The target is a LysR-family transcriptional regulator from Shewanella, possibly just one domain of it.

Target sequence: MQDCDVRIFYIFKSLYDSGSATFVSQQHSVSPSKVSRYIAEMREVYNDSLFIRRKTHFVPTKKAREIYPKICEIIELIEGLSANRHELEVKKECVIAVPATLCVGLPEHLNRVIKQEGLDISLKVMSSHREICTKVINGEICIAITNRACTQTMDCNPKHSNLLHVEPISVGEHVYVVSAATGAIWQEKISLDNIAKYPFVVTQVSGFNDEKDPFEVYCEQRGLALNVFLKTQNLASMIEALMSENTISFIGPNSAAAFIAKVPSLRVEKLENCEYQRLHEAMHKPTYSMIYLKRNIDVIPPLIKSEVLRFISDSVCDF

Starting binder, a helical minibinder of 65 residues: MEIVEELERTGNPLLQAAAALARRFGDDEEYIKTIYKIALIILPLDDDKPSRRLARDIRRYLERS

Backbone model:
Amino acid sequence: MQDCDVRIFYIFKSLYDSGSATFVSQQHSVSPSKVSRYIAEMREVYNDSLFIRRKTHFVPTKKAREIYPKICEIIELIEGLSANRHELEVKKECVIAVPATLCVGLPEHLNRVIKQEGLDISLKVMSSHREICTKVINGEICIAITNRACTQTMDCNPKHSNLLHVEPISVGEHVYVVSAATGAIWQEKISLDNIAKYPFVVTQVSGFNDEKDPFEVYCEQRGLALNVFLKTQNLASMIEALMSENTISFIGPNSAAAFIAKVPSLRVEKLENCEYQRLHEAMHKPTYSMIYLKRNIDVIPPLIKSEVLRFISDSVCDF
Amino acid sequence: MEIVEELERTGNPLLQAAAALARRFGDDEEYIKTIYKIALIILPLDDDKPSRRLARDIRRYLERS
Repeated sequence: MQDCDVRIFYIFKSLYDSGSATFVSQQHSVSPSKVSRYIAEMREVYNDSLFIRRKTHFVPTKKAREIYPKICEIIELIEGLSANRHELEVKKECVIAVPATLCVGLPEHLNRVIKQEGLDISLKVMSSHREICTKVINGEICIAITNRACTQTMDCNPKHSNLLHVEPISVGEHVYVVSAATGAIWQEKISLDNIAKYPFVVTQVSGFNDEKDPFEVYCEQRGLALNVFLKTQNLASMIEALMSENTISFIGPNSAAAFIAKVPSLRVEKLENCEYQRLHEAMHKPTYSMIYLKRNIDVIPPLIKSEVLRFISDSVCDF
Repeated sequence: MEIVEELERTGNPLLQAAAALARRFGDDEEYIKTIYKIALIILPLDDDKPSRRLARDIRRYLERS
């Protein structure tokens, strides 16, 4: 709800409540110069300082104390509008972008929660891709799950990164080995060095292994000649490739492993933790973050956010 | 809408914020009424003839509902 014009109400209240222009600037994602400009414009209109700088903070004037309860009333009215309007927008369609391996399980989980809680929401699920942040900014995507962009976004660009809320979810703590049920790997010790003897299918996760997979890096460092048979984000293509008795792939989320295990011609085994740690010695484990617009923090139902967080954490973490 | 233009011309950033909301949501009668209520909260703070006149015009609009 907070676009540039309406933010003046929130800026005034926040400065009154906190006494800190720096806090206001950070809390409402506005430049310090914009905060100063809004206050200066109000000073001219009311012919009053409104806030007087003291050593460590601002103190409101008598005029600012008169204005304050009116600003609070206005914010309540605005938030009443936002609740109704944003509920209608979420009611129509909620677009969620997730890595392809999480497209299995998460939509069914969320639809069950929506039905149980009587939320009037229609879900649309799409795969995460390179332009995910742009689509969140332009409102095309409500919630996006990403693996890497959050750290770069938080560090680099105050204007664009200030539009996005990035909420850390978890780090992936395991991976499953997937191959044909009759695959030769199942007659051997399931180790990285033995897996490297076979054609490998890279399961691509946008923002994580775009350039190289951790297993490719592992094999390069150990002088193992890895035959990368296929790289794909498409779960169906991965499953088709794995119907060959010799191909092997890794899949991270428990939900995807459980789905693949339902395919009678495939076998899924969790990689031993010591081998998983070896796999990630040179390349970080996948990290998961939830991205959405800061202005939508009150629009997205808290239950939807919390259930996404819980589902992903349960699926990618060891418990 | 003439009321929205009057709000913009006031030079008051609080009233101009209300006008911007009205232009964004002008197709929704309930939203317009609420935005005009916001303007009625702000206008008495100036307590001058133009502000009192504008407040009167807004009250008349709201009474027609």

The site is a largely helical surface where the target's Phe9, Met42, Tyr46, Ile74, Leu77 and Leu81 lie near charged residues such as Glu41 and Lys70. All structures and binding effects here are computed, not measured, and could be mistaken.

Each variant is built on, and compared with, the best design so far, called the reference. Swapped residues always belong to the binder, and the residues they touch belong to the target.

Are p.Pro13Asp, p.Phe25Tyr, p.Tyr31Phe and p.Lys37Phe together expected to enhance or reduce affinity? Pro13, in helix 2, rests against Ile8, Glu41 and Met42, while Tyr31, in helix 3, contacts Leu81 and Arg85 and hydrogen-bonds to Leu81's backbone. Phe25 grazes Arg85, and Lys37 grazes Leu77.

They are expected to reduce it greatly, and no reliable complex emerges. Asp13 may repel the target's Glu41, and Phe31 lacks the hydroxyl for a hydrogen bond. The starting design remains the reference.

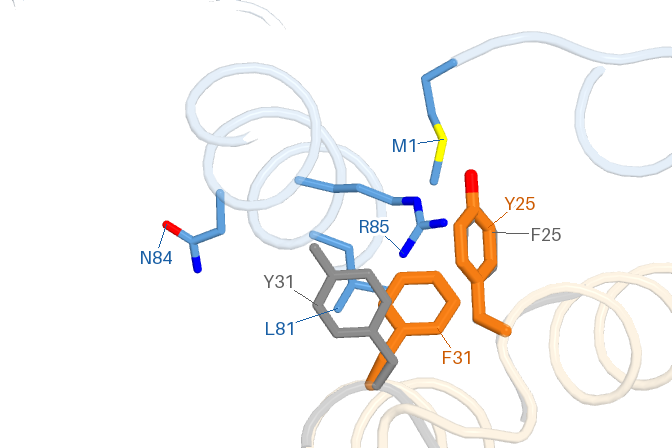
Swaps p.Tyr31Phe and p.Phe25Tyr on the earlier pose near Leu81 and Arg85, with old side chains gray, new ones orange and target residues blue. The close-ups each come from a single predicted structure, whose polar contacts are dashed; only those that persist from model to model count as bonds in the text.

Is complex formation favoured or disfavoured by p.Thr10Ser, p.Gln16Arg, p.Asp46Asn and p.Tyr61Trp? Thr10, Gln16 and Tyr61 have no lasting hold on the target, and the loop residue Asp46 brushes Val45 and Tyr46.

It is predicted to be favoured, and this variant becomes the reference. Arg16 forms a salt bridge with Glu41, hydrogen-bonds to Asp3's backbone and lies against Gln2 and Cys4. The other three contribute little contact, so a positive charge at this acidic edge is the likeliest explanation, though it is not tested alone.

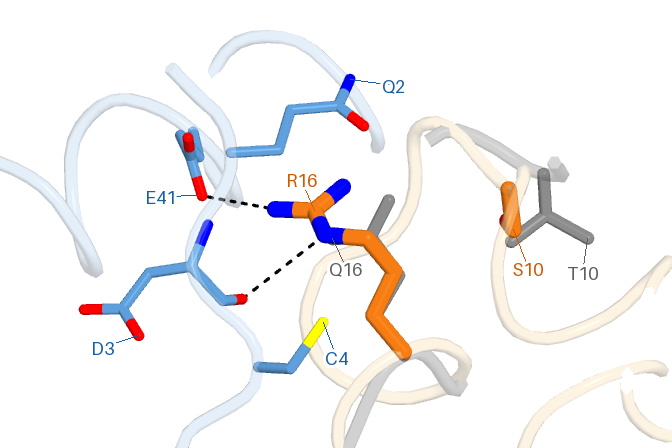
Swaps p.Gln16Arg and p.Thr10Ser, with the old binder on the new pose, near Gln2, Asp3, Cys4 and Glu41.

Could you say whether p.Leu14Met with p.Tyr31Lys is a favourable change for binding? Leu14, in helix 2, nestles among Ile8, Phe9, Met42 and Ile71, while Tyr31 now only leans on Leu81.

Yes, it is predicted to be favourable, and both swaps join the reference. Met14 keeps the first three partners and exchanges Ile71 for Tyr46. Lys31 restores the hydrogen bond to Leu81's backbone, and the binder's Phe25 also settles on Leu81. Flexible methionine may fit the hydrophobic patch well, while lysine offers both a greasy stem and a donor tip.

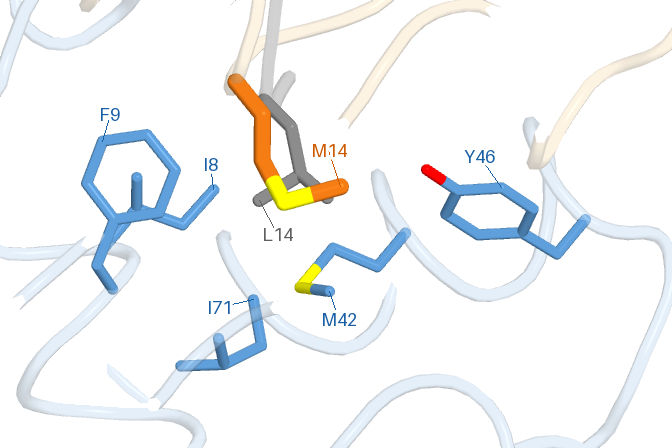
Swap p.Leu14Met among Ile8, Phe9, Met42, Tyr46 and Ile71.

Does the variant with p.Pro13Glu and p.Met14Gln show enhanced predicted affinity over the reference? Pro13 sits against Glu41, and Met14 against Ile8, Phe9, Met42 and Tyr46.

No, it is sharply diminished in the prediction, which finds no dependable pose. Glutamine resembles methionine in length but brings a polar amide to an oily patch, and Glu13 would put one acid beside another.

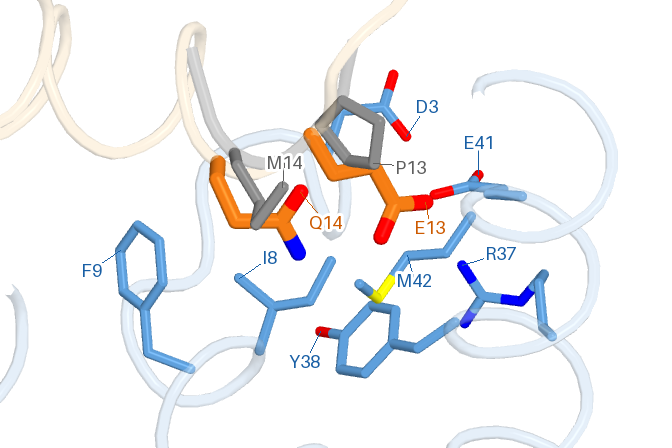
Swaps p.Met14Gln and p.Pro13Glu on the earlier pose near Ile8, Phe9, Glu41 and Met42.

Should we expect p.Pro13Asn, p.Thr34Ile, p.Ile38Trp and p.Ile41Glu to raise or lower affinity? Pro13 touches Glu41. Along helix 3, Thr34 meets Leu77 and Leu81, Ile38 meets Ile74 and Leu77, and Ile41 meets Lys70, Glu73 and Ile74.

We should expect it to fall steeply. The binder shifts: Asn13 hydrogen-bonds to Asp5 and the target's Glu41, Ile34 touches Glu73 and Leu77, Trp38 reaches Phe9 and Ile74, and the binder's new Glu41 pairs with Lys70. Meanwhile, the binder's Asn12 loses its hydrogen bond to Tyr46, and its Lys31 no longer rests on Leu81. The new polar bonds apparently cannot pay for the disturbed fit.

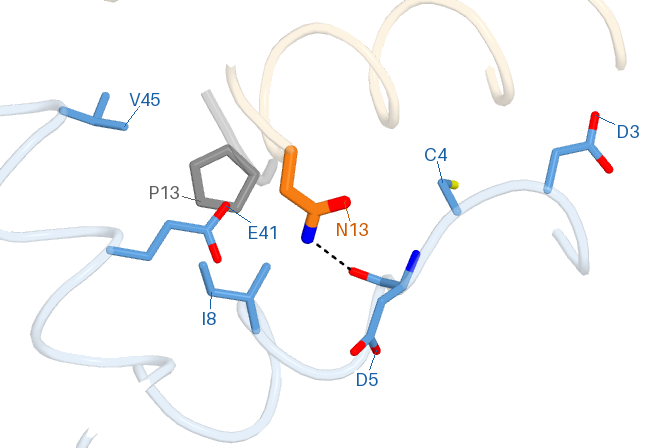
Swap p.Pro13Asn near Asp5, Ile8 and Glu41.

Do p.Lys31Met and p.Ile35Leu favour or disfavour the complex? Both old residues lie against Leu81 from helix 3, with Lys31 also bonding to its backbone.

They disfavour it in the model, so the reference stands. Met31 still touches Leu81 but cannot donate the hydrogen bond, a plausible cause. Leu35 loses contact, the binder's Phe25 leaves Leu81, and its Thr34 and Ile38 leave Leu77.

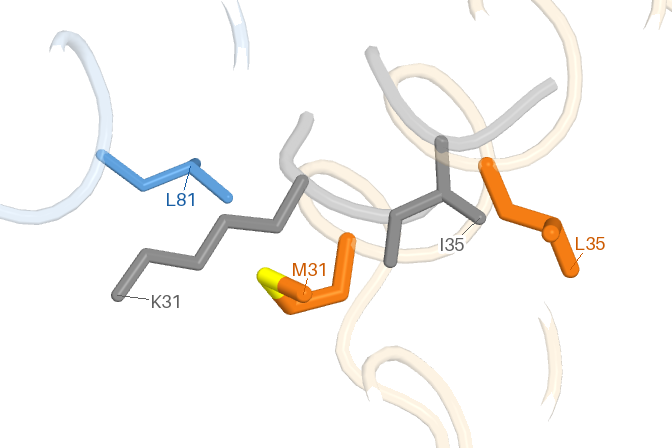
Swaps p.Lys31Met and p.Ile35Leu beside Leu81, with the old binder on the new pose.

Would you call p.Ala20Gly with p.Ile35Ala a favourable change for binding? Ala20, in helix 2, just reaches Cys4, and Ile35 rests on Leu81.

It is predicted to be about neutral, and neither swap is kept. Both smaller residues lose touch with the target, while the binder's Ile38 picks up Ile78 and its Lys31 nears the like-charged Arg85. Ile35's contact therefore seems dispensable.

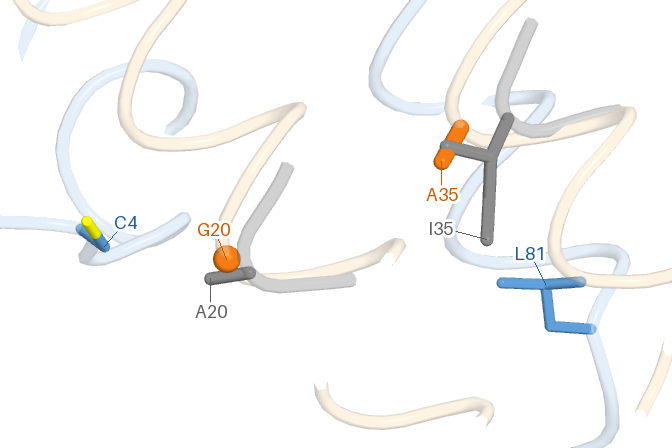
Swaps p.Ala20Gly and p.Ile35Ala near Cys4 and Leu81.

Does a variant carrying p.Arg23Phe, p.Ile38Thr, p.Leu45Ile and p.Asn46Arg have higher predicted affinity than the reference? Arg23 makes no regular contact, Ile38 covers Ile74 and Leu77, Leu45 lies on Tyr46 and Lys70, and Asn46 touches Val45 and Tyr46.

No, predicted affinity is far lower, with no credible docking. Smaller, more polar threonine may cover the hydrophobic surface poorly, although the other three swaps could share the blame.

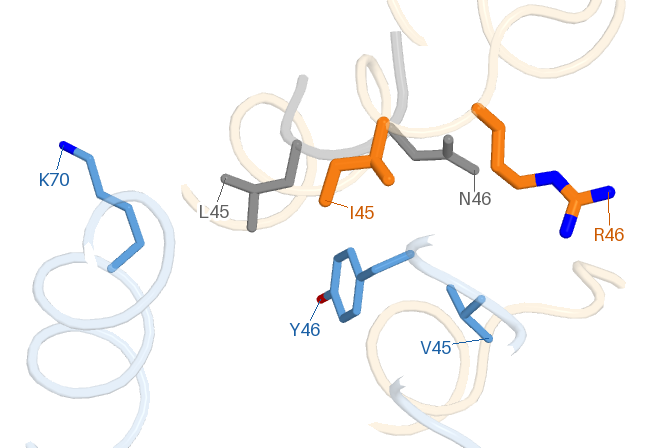
Swaps p.Leu45Ile and p.Asn46Arg near Val45, Tyr46 and Lys70.

Is the pair p.Ile35Asp and p.Ile38Leu expected to be affinity-enhancing or affinity-reducing? These isoleucines sit one helical turn apart, the first on Leu81 and the second on Ile74 and Leu77.

It is expected to be strongly reducing, and the binder cannot be placed with confidence. Since position 35 tolerates alanine, lost bulk there is an unlikely cause. A charge among hydrophobic residues, or leucine's different branching at 38, is more plausible.

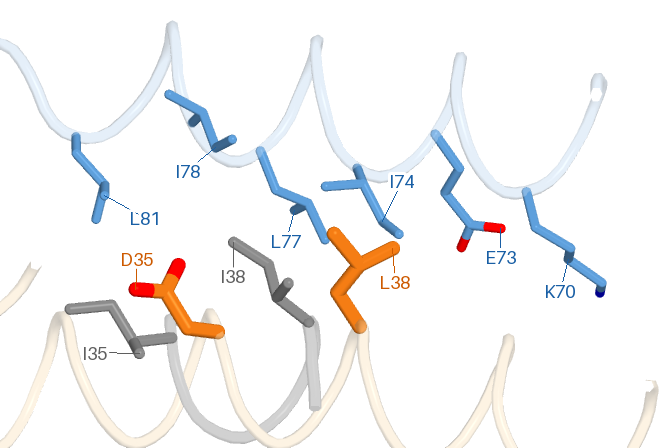
Swaps p.Ile38Leu and p.Ile35Asp on the earlier pose near Ile74, Leu77, Ile78 and Leu81.

Is association with the target helped or hindered by p.Ala20His and p.Leu21Tyr? In helix 2, Ala20 skims Cys4 and Leu21 fits against Val6 and Ile78.

It is predicted to be hindered. His20 only brushes Gln2, Asp3 and Asp5, while Tyr21 keeps leucine's partners and adds Leu81. However, the binder's Ala17 loses Phe9 and its Leu45 loses Lys70, suggesting that the larger rings unseat other parts of the interface.

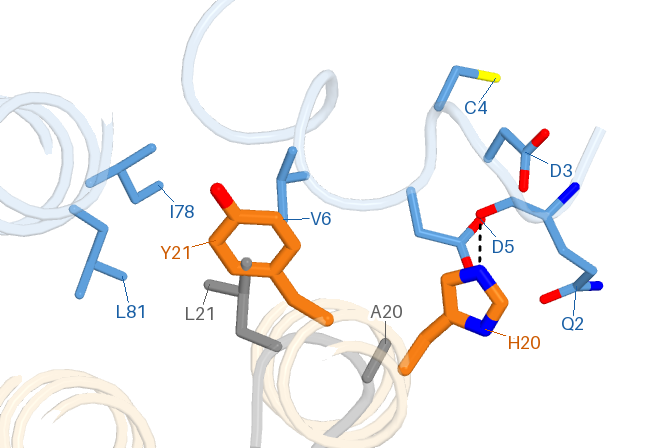
Swaps p.Leu21Tyr and p.Ala20His near Asp5, Val6, Ile78 and Leu81.

Can you say whether p.Pro13Phe, p.Met14Tyr, p.Leu21Met and p.Ile35Val are favourable for binding? Pro13 contacts Glu41, and Met14 occupies the patch around Phe9 and Met42. Leu21 touches Val6 and Ile78, and Ile35 touches Leu81.

No, they are predicted to be highly unfavourable, yielding no trustworthy complex. Two adjacent aromatic rings may crowd the site. Acidic, polar and aromatic replacements for Pro13 have now all accompanied large losses, hinting that proline's compact, rigid shape matters.

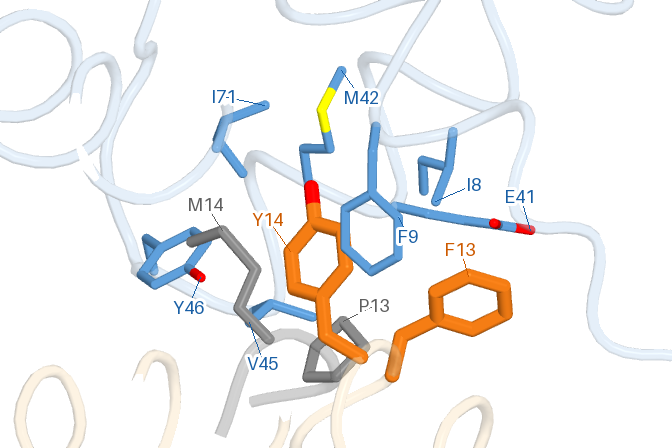
Swaps p.Met14Tyr and p.Pro13Phe near Phe9, Glu41, Met42 and Tyr46.

Is the variant with p.Ala20Thr and p.Leu45Gln expected to bind more tightly than the reference? Ala20 lightly touches Cys4, and Leu45, at the end of helix 3, spans Tyr46 and Lys70.

No, it is expected to bind more weakly. Thr20 gains a hydrogen bond to Asp5, but Gln45 retains only Tyr46, and the binder's Asn12 loses its bond to that tyrosine. A nonpolar side chain at 45 may help keep this corner seated.

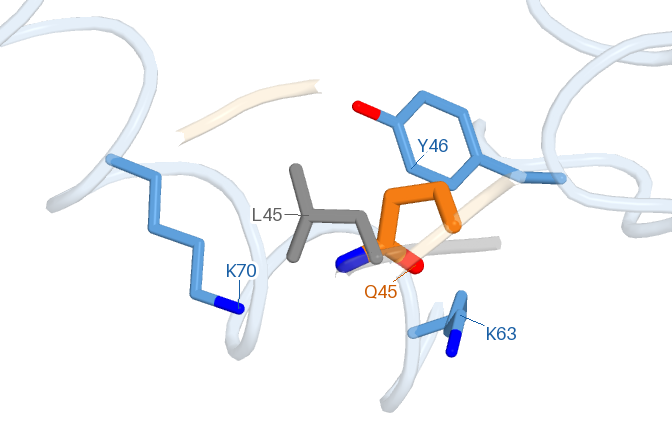
Swap p.Leu45Gln near Tyr46, Lys63 and Lys70.

Are p.Glu6Ala, p.Arg16Ile, p.Lys31Leu and p.Asn46His likely to strengthen or weaken predicted binding? Glu6, in helix 1, stays clear of the target, and Arg16 now only skirts Asp3, Cys4 and Glu41. Lys31 touches and hydrogen-bonds to Leu81, while Asn46 lies on Val45 and Tyr46.

They are expected to weaken it severely, leaving the pose unresolved. Leucine, like phenylalanine and methionine before it, offers no side-chain donor at 31, and Ile16 removes a positive charge from the acidic edge. Either could contribute.

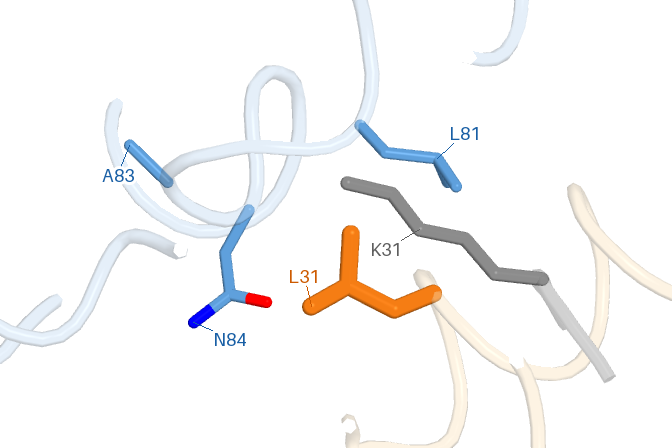
Swap p.Lys31Leu near Leu81, Ala83 and Asn84.

Is complex formation favoured or disfavoured by p.Met14Leu, p.Arg16Gly, p.Phe25Ile and p.Ile38His? Met14 lies in the Phe9 patch, Arg16 hovers by Asp3, Cys4 and Glu41, Phe25 leans on Leu81, and Ile38 covers Ile74 and Leu77.

It is heavily disfavoured in the prediction, with no convincing arrangement. Leu14 is compatible with docking in earlier designs, so suspicion falls more on polar His38 facing hydrophobic residues, or on Gly16 losing the charge and loosening helix 2.

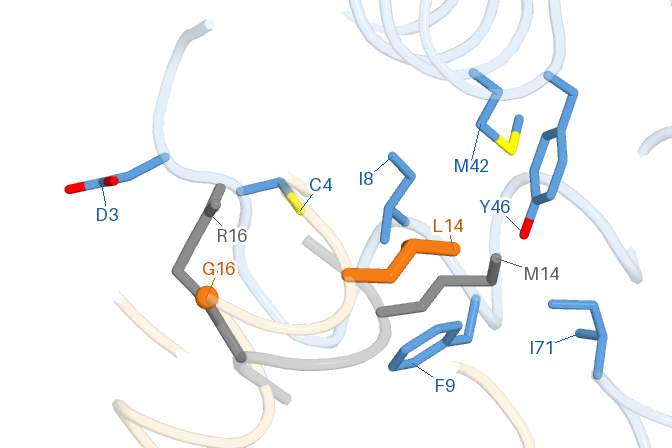
Swaps p.Met14Leu and p.Arg16Gly near Asp3, Cys4, Phe9 and Met42.

Could you tell whether p.Leu21Val with p.Phe25Asn is good for binding? These helix 2 neighbours cover Val6 and Ile78, and Leu81, respectively.

No, the pair is predicted to be unfavourable. Val21 touches Leu88 instead, Asn25 merely grazes Glu87, and the binder's Ala17 parts from Phe9. A new salt bridge from the binder's Lys31 to Glu87 apparently does not make up for the lost hydrophobic cover.

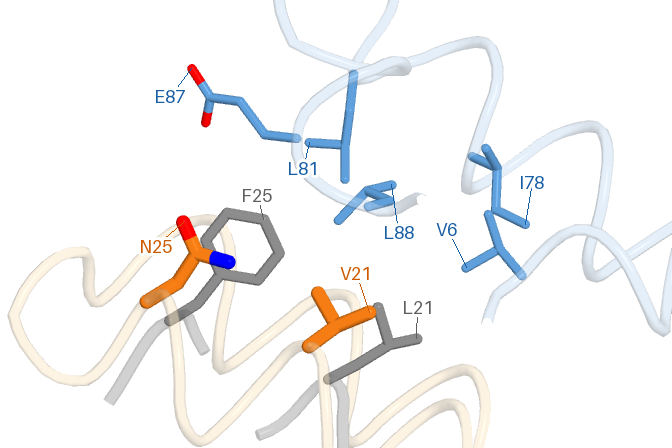
Swaps p.Leu21Val and p.Phe25Asn near Val6, Ile78, Leu81, Glu87 and Leu88.

Does the variant with p.Ile35Met and p.Ile38Tyr show enhanced predicted affinity over the reference? Ile35 abuts Leu81, and Ile38 sits on Ile74 and Leu77.

No, predicted affinity is greatly diminished, and no reliable pose is found. Tyrosine may be too bulky here. Every variant replacing Ile38 fares much worse, even with leucine, suggesting a need for its exact shape, though it never changes alone.

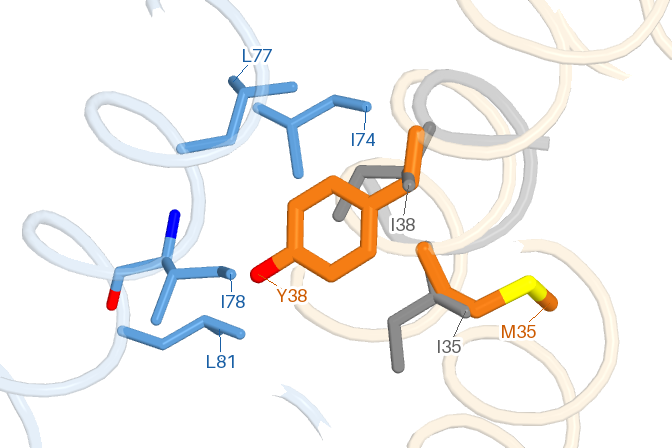
Swaps p.Ile38Tyr and p.Ile35Met near Ile74, Leu77, Ile78 and Leu81.

The best design overall carries p.Thr10Ser, p.Leu14Met, p.Gln16Arg, p.Tyr31Lys, p.Asp46Asn and p.Tyr61Trp. Its modelled interface is confident, and it is predicted to bind far better than the starting design.

Final sequence: MEIVEELERSGNPMLRAAAALARRFGDDEEKIKTIYKIALIILPLNDDKPSRRLARDIRRWLERS

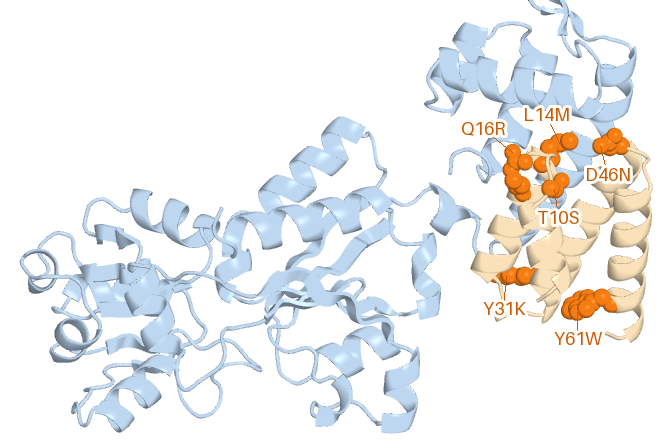
The whole final complex, with the target pale blue, the binder pale orange and side chains that differ from the start as orange spheres.

For this target, the predictions favour a closely fitted hydrophobic face on two binder helices. On helix 2, that means compact Pro13, flexible Met14 against the target's Phe9 and Met42, small Ala17 over Phe9, Leu21 on Val6 and Ile78, and Phe25 on Leu81. On helix 3, Ile38, Ile41 and Ile42 gather around the target's Ile74, Thr34 meets Leu77 and Leu81, and Leu45 covers Tyr46 and Lys70. Positions 20 and 35 appear able to shrink.

Polar groups are favoured at the margins: the binder's Asn12 bonding to Tyr46, a donor such as Lys31 for Leu81's backbone, and probably Arg16 near the acidic edge. The predictions argue against replacing Pro13 or Ile38, against polar or bulky swaps within the hydrophobic face, and against trading packing for a new hydrogen bond or salt bridge. Because every variant combines swaps, each single-position preference remains an inference.